# Nanobody mutations at the surface of ribonuclease VapC

The target is ribonuclease VapC from Chloroflexota.

Target sequence: MRVLLNATFVIDYLRAEPAAVQRWRELISSGDEPLLTEIVVCEVRAGVAPIAMDGFLRFIRPIELIQPGPDAALLAGEWRAEARGRGVTLGLADALIAAAAHAVGATVLTRNVRDFSLTPVAVAAY

Starting nanobody, numbered sequentially: QVKLEESGGGLVQAGGSLRLSCAASGRTFSRYVMGWFRQTPGKERELVAAIEPGPGFIHYADSVKGRFTISRDNAKSTVYLQMNSLKPEDTAVYYCAAVGVFSGDDYWGPGTQVTVSS

This is the structural model for those sequences.
């Protein structure tokens, strides 16, 4: 299974939250393929304290980085327009993350499943 | 909120050893980067060693690599600094710190004096 890590998961993992640490062990032991986007890296990086930077960089370095590309960006925009038409905001980052996962058939791993409920992307909590 | 208290400092001859302990109170101990910093009069605090939470990374200042070992025991909410082959230049006040992985909350102990005589 290909699993796109949302910022919430990476944050909780780096904080050693028990649920995130356990979910990571399960992901690796099952042979699931973890993925990142530049958007997630950017969101997490913005908050990382200097003393924790090496651990953050070491965590992300072996993980495959996928990029949304123009077709995924257009799809993300379509979902944002649909949400706007219903009076609901789908954030730019969540839309792009969802579109990237959808394009490669990945499941988004997140603390907040509802953040992706306006998209058809497969989502899992931890 | 985290409260930190160092122990194990004192006077030691060059080449000797000391083990510093830092007891933390707080349910969130396991989420912090635990570190040891040191300060001599007139200088800024410098990082000596840090241990990240969970399966995270351990850091050492170049000046202490191979001589000092940091470890943590989450069950006892305690972080340790084993200091071997001590030199007079290791003389300082040593501070335990709990530093958030993400910016915001840093907690510091009151410090413990380490004096290495030649």
């Amino acid at each position: 299974m290909r699993v796109l890590l949302n910022a919430t998961f990476v944050i909780d993992y780096l904080r050693a939250e028990p649920a995130a640490v356990q979910r990571w062990r399960e992901l690796i032991s099952s042979g699931d393929e973890p993925l990142l986007t530049e958007i997630v890296v950017c969101e997490v990086r913005a908050g990382v304290a200097p003393i924790a930077m090496d651990g953050f960089l070491r965590f992300i370095r072996p993980i495959e980085l996928i990029q949304p590309g123009p077709d995924a960006a257009l799809l993300a925009g379509e979902w944002r327009a649909e949400a706007r038409g219903r009076g609901v905001t789908l954030g730019l980052a969540d839309a792009l993350i969802a579109a990237a996962a959808h394009a490669v058939g990945a499941t988004v791993l997140t603390r907040n499943v509802r953040d992706f409920s306006l998209t058809p992307v497969a989502v899992a909590a931890y | 909120q985290v409260k930190l208290e160092e122990s194990g400092g004192g006077l030691v001859q060059a080449g000797g050893s000391l083990r510093l302990s830092c007891a933390a109170s707080g349910r969130t101990f396991s989420r912090y980067v635990m570190g040891w910093f040191r300060q001599t009069p007139g200088k800024e605090r410098e990082l000596v060693a840090a241990i990240e939470p969970g399966p995270g990374f351990i850091h050492y200042a170049d000046s202490v690599k191979g001589r000092f070992t940091i470890s943590r025991d989450n069950a006892k909410s305690t972080v340790y600094l084993q200091m071997n082959s001590l030199k007079p230049e290791d003389t300082a006040v040593y501070y335990c710190a709990a530093v958030g992985v993400f910016s915001g909350d840093d907690y510091w102990g009151p410090g413990t004096q380490v004096t290495v005589s030649s």

All structures and binding effects here are computed estimates, presumably reasonable but not measured.

## CDR2 and its neighbors

Q: Binder Ala50 rests on target Ile51, Glu52 hydrogen-bonds to the backbone of target Gly55, and Pro55 lies against target Tyr13. Does Ala50Phe/Glu52His/Pro55Met affect binding?

A: It seems to: predicted binding weakens, so the starting nanobody remains the working design. Phe50 and Met55 keep the old partners, but His52 trades the hydrogen bond for contact with target Ala52, and binder Arg31 stops packing against target Glu17. No single cause can be picked out.

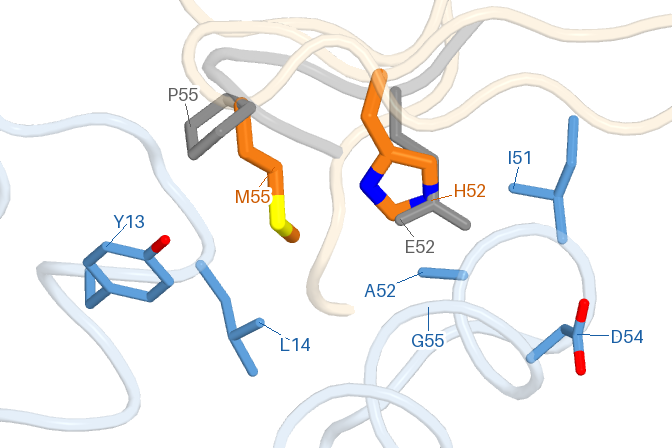
Glu52His/Pro55Met near target Tyr13, Ala52 and Gly55, with old side chains gray, new ones orange and target residues blue. In every panel, a dashed line is a polar contact in that particular model; only those that persist from model to model count as bonds in the text.

Q: Binder Gly54 grazes target Ala16, and Phe57 leans on target Arg58. With Gly54Pro/Phe57Tyr, would this be a poorer binder?

A: Yes, it is predicted to be poorer. The complex cannot be modelled reliably, so contacts offer no explanation.

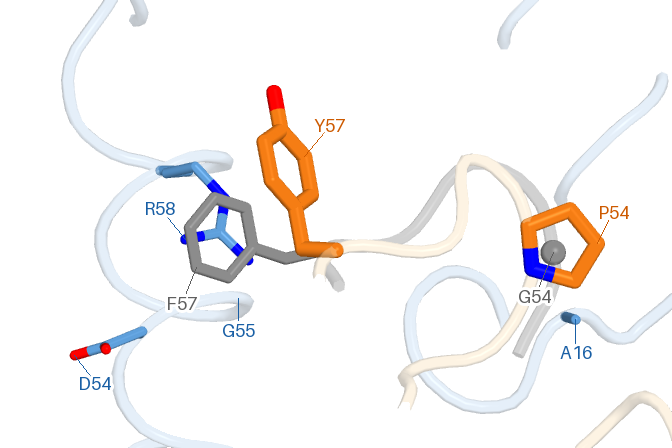
Gly54Pro/Phe57Tyr with target Ala16 and Arg58.

Q: Binder Gly54 skims target Ala16, while Val99 in CDR3 meets target Ile51. Does Gly54Gln/Val99Tyr help or hurt?

A: Neither, in the prediction, and it is not kept. Gln54 reaches target Tyr13, Leu14, Ala16 and Val21, and Tyr99 stays on Ile51. Binder Arg31 loses its packing against target Glu17, perhaps offsetting any gain.

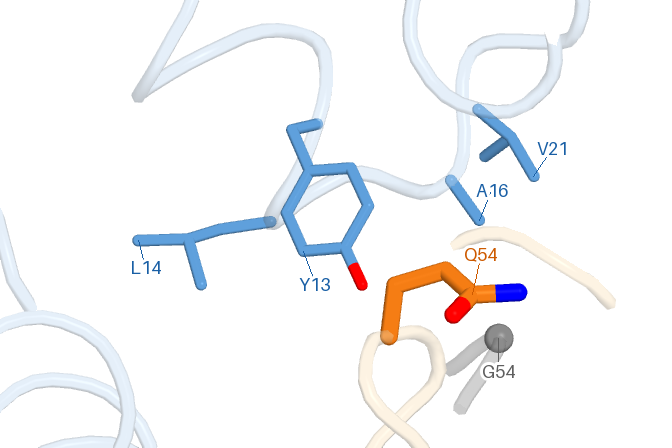
Gly54Gln with target Tyr13, Leu14, Ala16 and Val21.

Q: Binder Gly54 and Pro55 adjoin target Ala16 and Tyr13, while Phe102 nestles among target Ile11, Leu14, Arg15, Val44, Gly47 and Val48. Would Gly54Glu/Pro55Gly/Phe102Met be a step backward?

A: Yes, predicted binding worsens greatly, and no dependable structure emerges. Flexible methionine may fill that largely hydrophobic pocket less well than a ring, and losing proline may loosen CDR2.

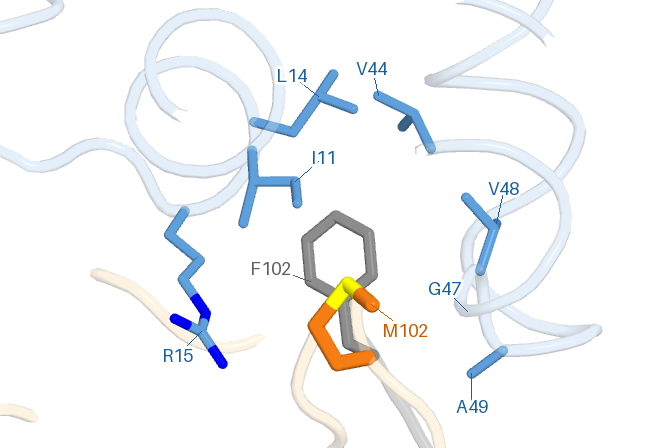
Phe102Met with target Ile11, Leu14, Val44 and Val48.

Q: Binder Ser30 in CDR1 and Gly54 both brush target Ala16. Is Ser30Thr/Gly54Tyr deleterious to binding?

A: No, it is predicted to be neutral, and is set aside. Thr30 remains peripheral. Tyr54 lies against target Tyr13 and Val21 and hydrogen-bonds to Arg25, but binder Pro55 leaves Tyr13, so one contact may simply displace another.

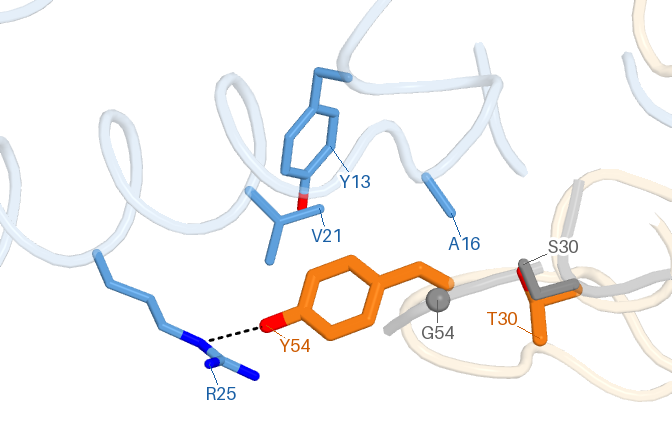
Ser30Thr/Gly54Tyr with target Tyr13, Ala16, Val21 and Arg25.

Q: Binder Arg31 forms a salt bridge with target Glu17, Glu52 bonds to target Gly55, and Gly54 grazes target Ala16. Is binding impaired by Arg31Asn/Glu52His/Gly54Trp?

A: No, predicted binding is preserved, and the working design stands. Trp54 hydrogen-bonds to target Tyr13 and covers Ala16, Val21 and Arg25, while His52 meets target Ala52 and Gly55. This added packing may compensate for losing the salt bridge and the Glu52 bond.

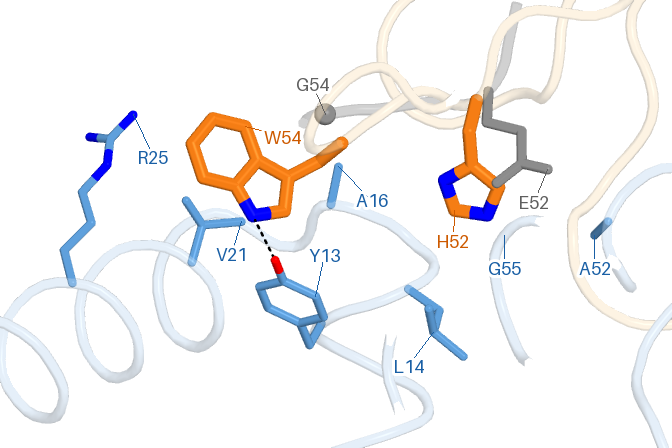
Glu52His/Gly54Trp with target Tyr13, Val21, Arg25 and Ala52.

## CDR3 and the loops around target Arg15

Q: Binder Phe57 contacts target Arg58 and Gly100 skims target Ala49. Val101 touches target Leu14 and Ala52 and shares a backbone hydrogen bond with Ala49. Does Phe57Val/Gly100Asp/Val101Thr affect binding?

A: It doesn't appear to in the prediction, and is not adopted. Val57 meets target Gly55 and Arg58, and Asp100 forms a salt bridge with target Arg15. The more polar Thr101 keeps the backbone bond but loses Leu14, possibly cancelling those gains.

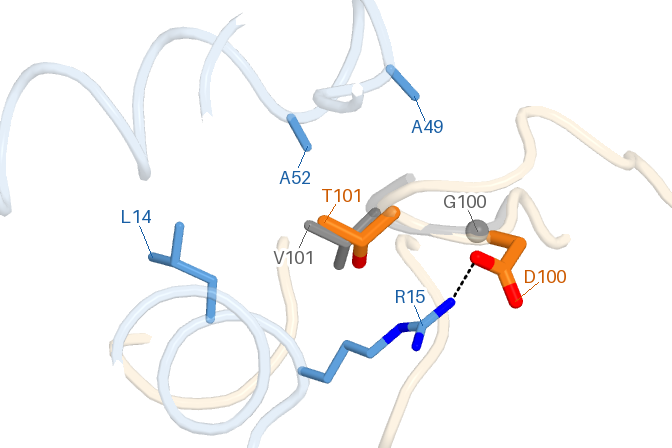
Gly100Asp/Val101Thr with target Leu14, Arg15, Ala49 and Ala52.

Q: Binder Pro53 lightly touches target Leu14, Arg15 and Ala16, Gly54 brushes Ala16, and Asp106 has no stable partner. Suppose Pro53Gly/Gly54Pro/Asp106Tyr were present. Would the binder be poorer?

A: No, it is predicted to be better, and becomes the working design. Pro54 settles on target Tyr13 and Ala16, Gly53 makes no lasting contact, and Tyr106 just reaches target Ile51. Binder Arg31 shifts its packing from target Glu17 to Arg15, despite the like charge. Since Gly54Pro also appears in an earlier losing variant, context seems to matter: a flexible glycine next door may help the rigid proline fit.

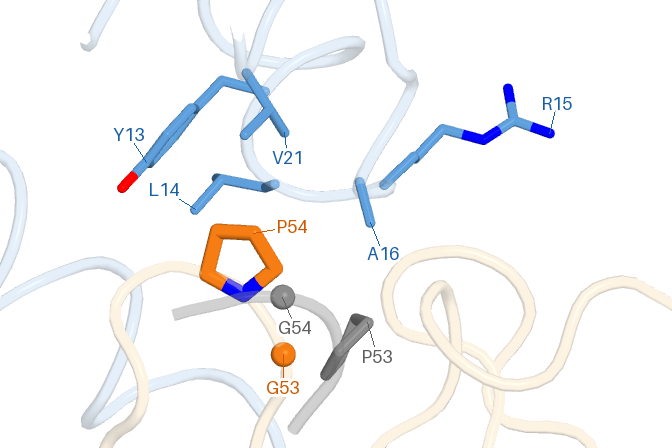
Pro53Gly/Gly54Pro with target Tyr13, Leu14, Arg15 and Ala16.

Q: Binder Arg31 now lies against target Arg15, Pro54 covers target Tyr13 and Ala16, and Tyr106 grazes target Ile51. Does Arg31His/Pro54Ser/Tyr106Phe help or hurt?

A: It hurts predicted binding badly. His31 hydrogen-bonds to target Glu17 and Ser54 to the Tyr13 backbone, but Phe106 has no steady partner. Binder Glu52 and Pro55 also lose target Ala52 and Phe59, respectively. The new bonds apparently cannot make up for looser CDR2 packing.

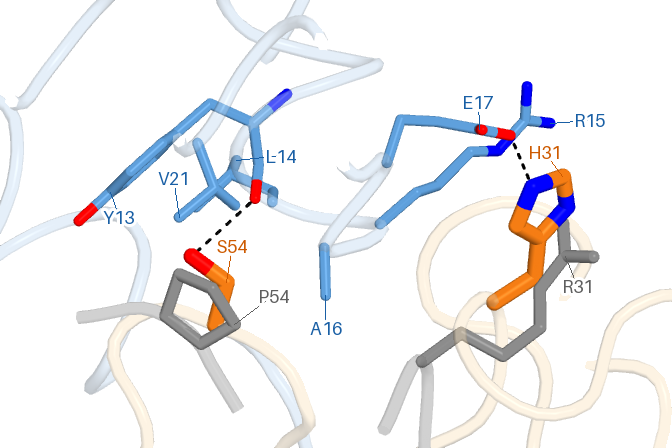
Arg31His/Pro54Ser with target Tyr13, Arg15, Ala16 and Glu17.

Q: Binder Ser30 and Gly100 skim target Ala16 and Ala49, while Phe57 spans target Asp54, Gly55 and Arg58. Would Ser30Phe/Phe57Tyr/Gly100Lys be a step backward?

A: Yes, computed binding worsens sharply. Lys100 might repel target Arg15, which aspartate at this position can reach, but without a trustworthy structure that is conjecture.

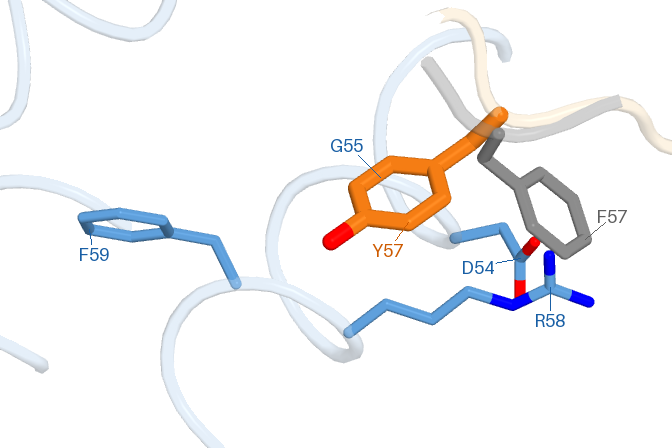
Phe57Tyr with target Asp54, Gly55, Arg58 and Phe59.

Q: Binder Arg31 adjoins target Arg15, Phe102 fills the pocket around target Leu14 and Val44, and Tyr106 brushes target Ile51. Is Arg31Asn/Phe102Leu/Tyr106Phe deleterious?

A: Yes, it is predicted to be strongly deleterious, and the binder's placement becomes uncertain. Leucine, like methionine, may be a poor substitute for the broad aromatic ring, although neither is tested alone.

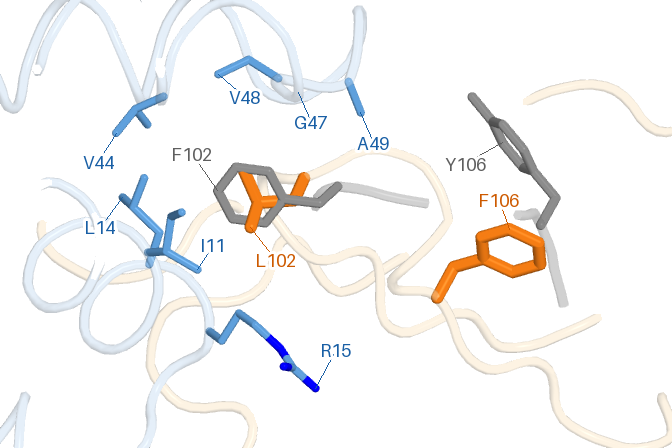
Phe102Leu/Tyr106Phe with target Ile11, Leu14, Val44 and Val48.

## Along the target helix from Ile51 to Phe59

Q: Binder Glu52 touches target Ala52 and bonds to the Gly55 backbone, Phe57 lies along the same helix, and Gly100 grazes target Ala49. Is binding impaired by Glu52Tyr/Phe57Leu/Gly100Ser?

A: Yes, predicted binding is severely impaired, with no reliable complex to inspect. Tyrosine may be too bulky at binder position 52, where the smaller histidine is tolerated in one earlier variant.

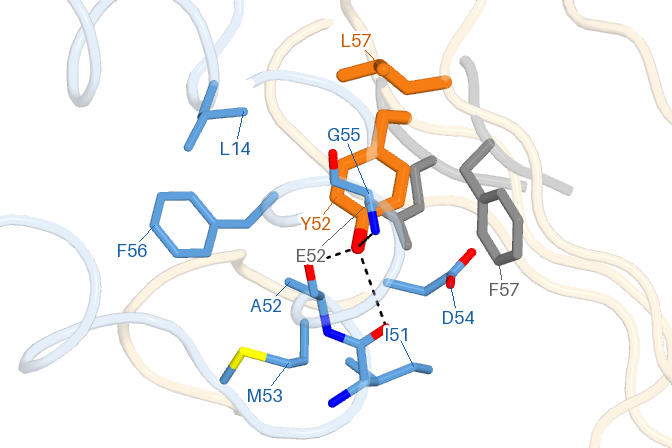
Glu52Tyr/Phe57Leu with target Ala52, Asp54 and Gly55.

Q: Binder Pro55 rests on target Gly55 and Phe59, while Ser30 and Gly100 only brush target Ala16 and Ala49. Does Ser30Ala/Pro55Val/Gly100Leu affect binding?

A: It seems to: modelled binding weakens greatly. Val55 keeps target Gly55 but loses Phe59, Ala30 has no stable contact, and Leu100 remains marginal. Proline's ring may hold the loop in shape, since every variant replacing Pro55 fares worse.

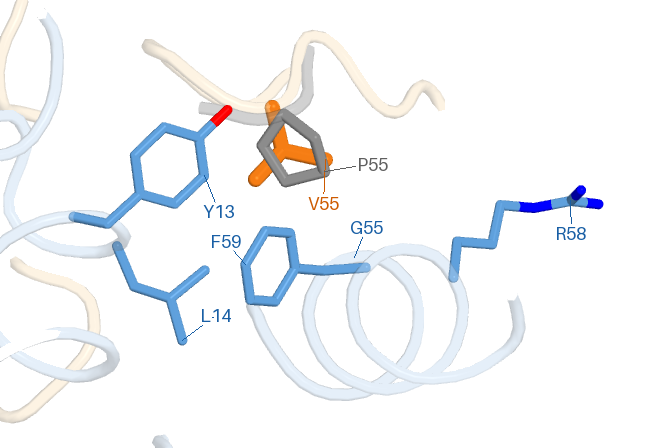
Pro55Val with target Tyr13, Gly55 and Phe59.

Q: Binder Arg31 meets target Arg15, Glu52 bonds to target Gly55, and Phe57 covers target Asp54, Gly55 and Arg58. Does Arg31Ile/Glu52Asp/Phe57Tyr help or hurt?

A: It hurts predicted binding. Tyr57 keeps the same partners, but Ile31 scarcely reaches Arg15, Asp52 loses the hydrogen bond, and binder Pro55 leaves target Phe59. Aspartate, one carbon shorter than glutamate, may lack the necessary reach.

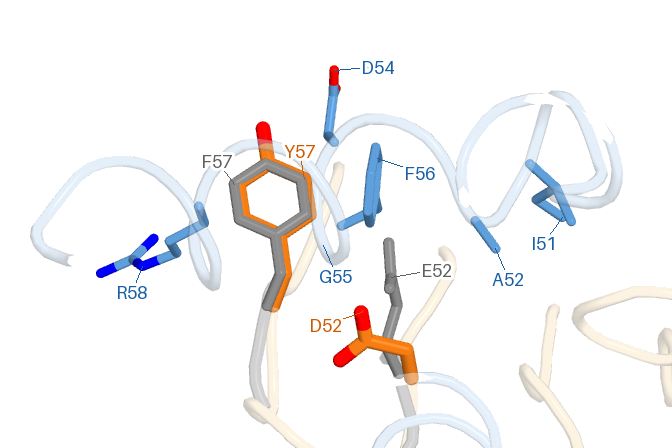
Glu52Asp/Phe57Tyr with target Ala52, Asp54, Gly55 and Arg58.

Q: Binder Ser30 skims target Ala16, Val33 in CDR1 sits on target Ile51 and Ala52, and Ile58 has no regular partner. Would Ser30Asn/Val33Ile/Ile58Thr be a step backward?

A: No, it is a predicted step forward and becomes the working design. Asn30 and Ile33 keep the old contacts, while the Thr58 backbone hydrogen-bonds to target Arg58. Binder Pro55, Phe57 and Tyr106 gain packing against target Tyr13, Phe59 and Ile51, respectively. The mutations may together seat the loops more snugly.

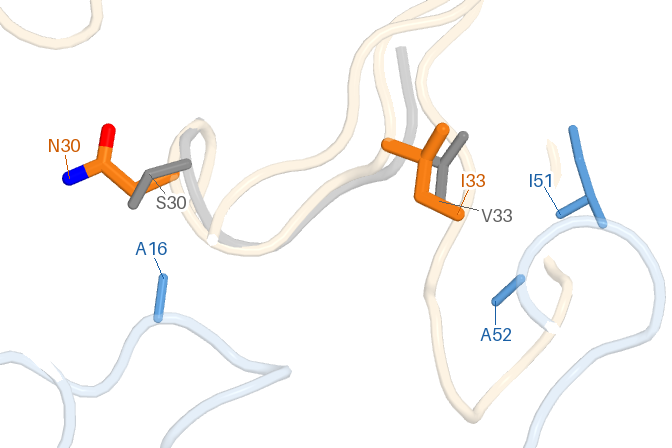
Ser30Asn/Val33Ile with target Ala16, Ile51 and Ala52.

Q: Binder Thr58 bonds to target Arg58, while Val101 touches target Ala52 and bonds to the Ala49 backbone. Is Thr58Asp/Val101Phe deleterious?

A: No, it is predicted to be advantageous, and both mutations join the working design. The backbone bonds persist, and Phe101 contacts target Leu14, Val48, Ala52 and Phe56. Its ring probably fills hydrophobic space that valine leaves open, while Asp58 may complement the positive charge of target Arg58.

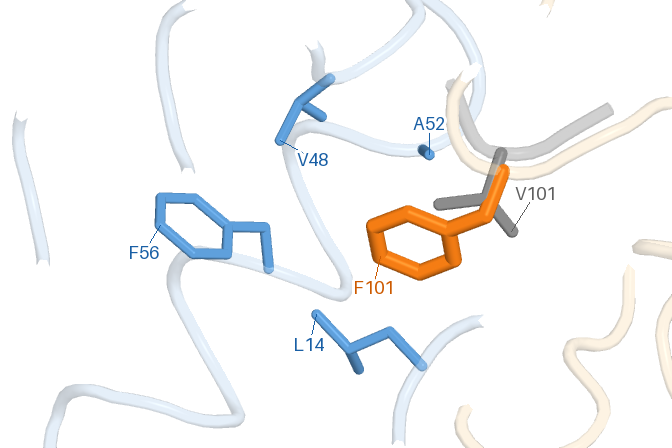
Val101Phe with target Leu14, Val48, Ala52 and Phe56.

Q: Binder Phe57 lies on target Gly55, Arg58 and Phe59, and Phe101 among target Leu14, Val48, Ala52 and Phe56. Is binding impaired by Phe57Tyr/Phe101Val?

A: Yes, predicted binding is greatly impaired. Val101 gives up Leu14, Val48 and Phe56, Tyr57 loses Phe59, and binder Pro55 leaves target Tyr13 and Phe59. Lost hydrophobic packing in both loops is the likely cause.

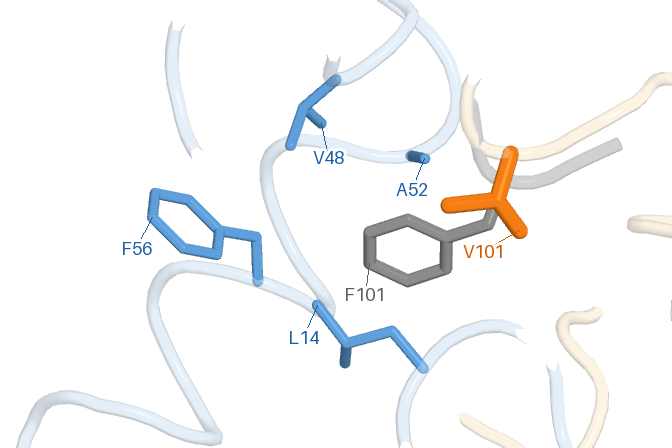
Phe101Val with target Leu14, Val48, Ala52 and Phe56.

## The whole interface

The best design carries Ser30Asn/Val33Ile/Pro53Gly/Gly54Pro/Ile58Asp/Val101Phe/Asp106Tyr. It is predicted to bind far better than the starting nanobody, and its interface is modelled with confidence.

Final sequence: QVKLEESGGGLVQAGGSLRLSCAASGRTFNRYIMGWFRQTPGKERELVAAIEGPPGFDHYADSVKGRFTISRDNAKSTVYLQMNSLKPEDTAVYYCAAVGFFSGDYYWGPGTQVTVSS

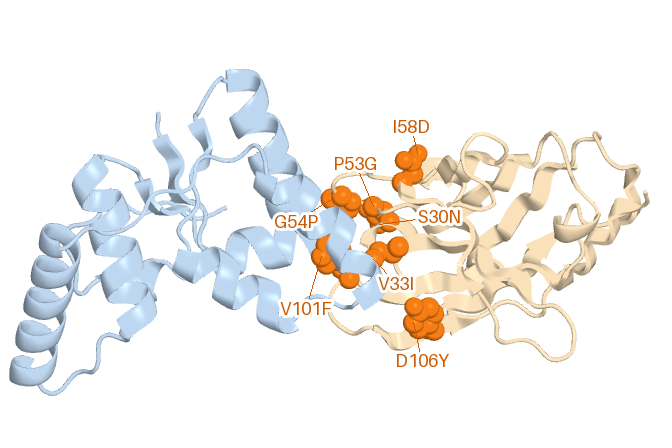
The final complex, with the target pale blue, the binder pale orange and side chains that differ from the start as orange spheres.

In CDR3, the predictions favor phenylalanine at binder positions 101 and 102, covering the hydrophobic surface around target Leu14 and Val48 beside a backbone hydrogen bond to Ala49. Aliphatic binder residues Ile33 and Val99 suit target Ile51.

In CDR2, they favor Gly53 followed by prolines at 54 and 55 against target Tyr13, with nonpolar Phe57 along the helix at target Gly55, Arg58 and Phe59. Polar contacts border this packing: binder Glu52 reaches the target Gly55 backbone, the Asp58 backbone bonds to target Arg58, and His59 bonds to target Asp54. The CDR1 salt bridge from Arg31 to target Glu17 is present but appears replaceable.

The predictions discourage replacing binder Phe102 or Pro55 and putting tyrosine at 57. Every variant doing so fares worse, though always alongside other mutations. Variants with large side chains at binder position 54 or a salt bridge from 100 bring no predicted gain, suggesting that well-fitted hydrophobic packing and loop shape matter more here than simply adding contacts.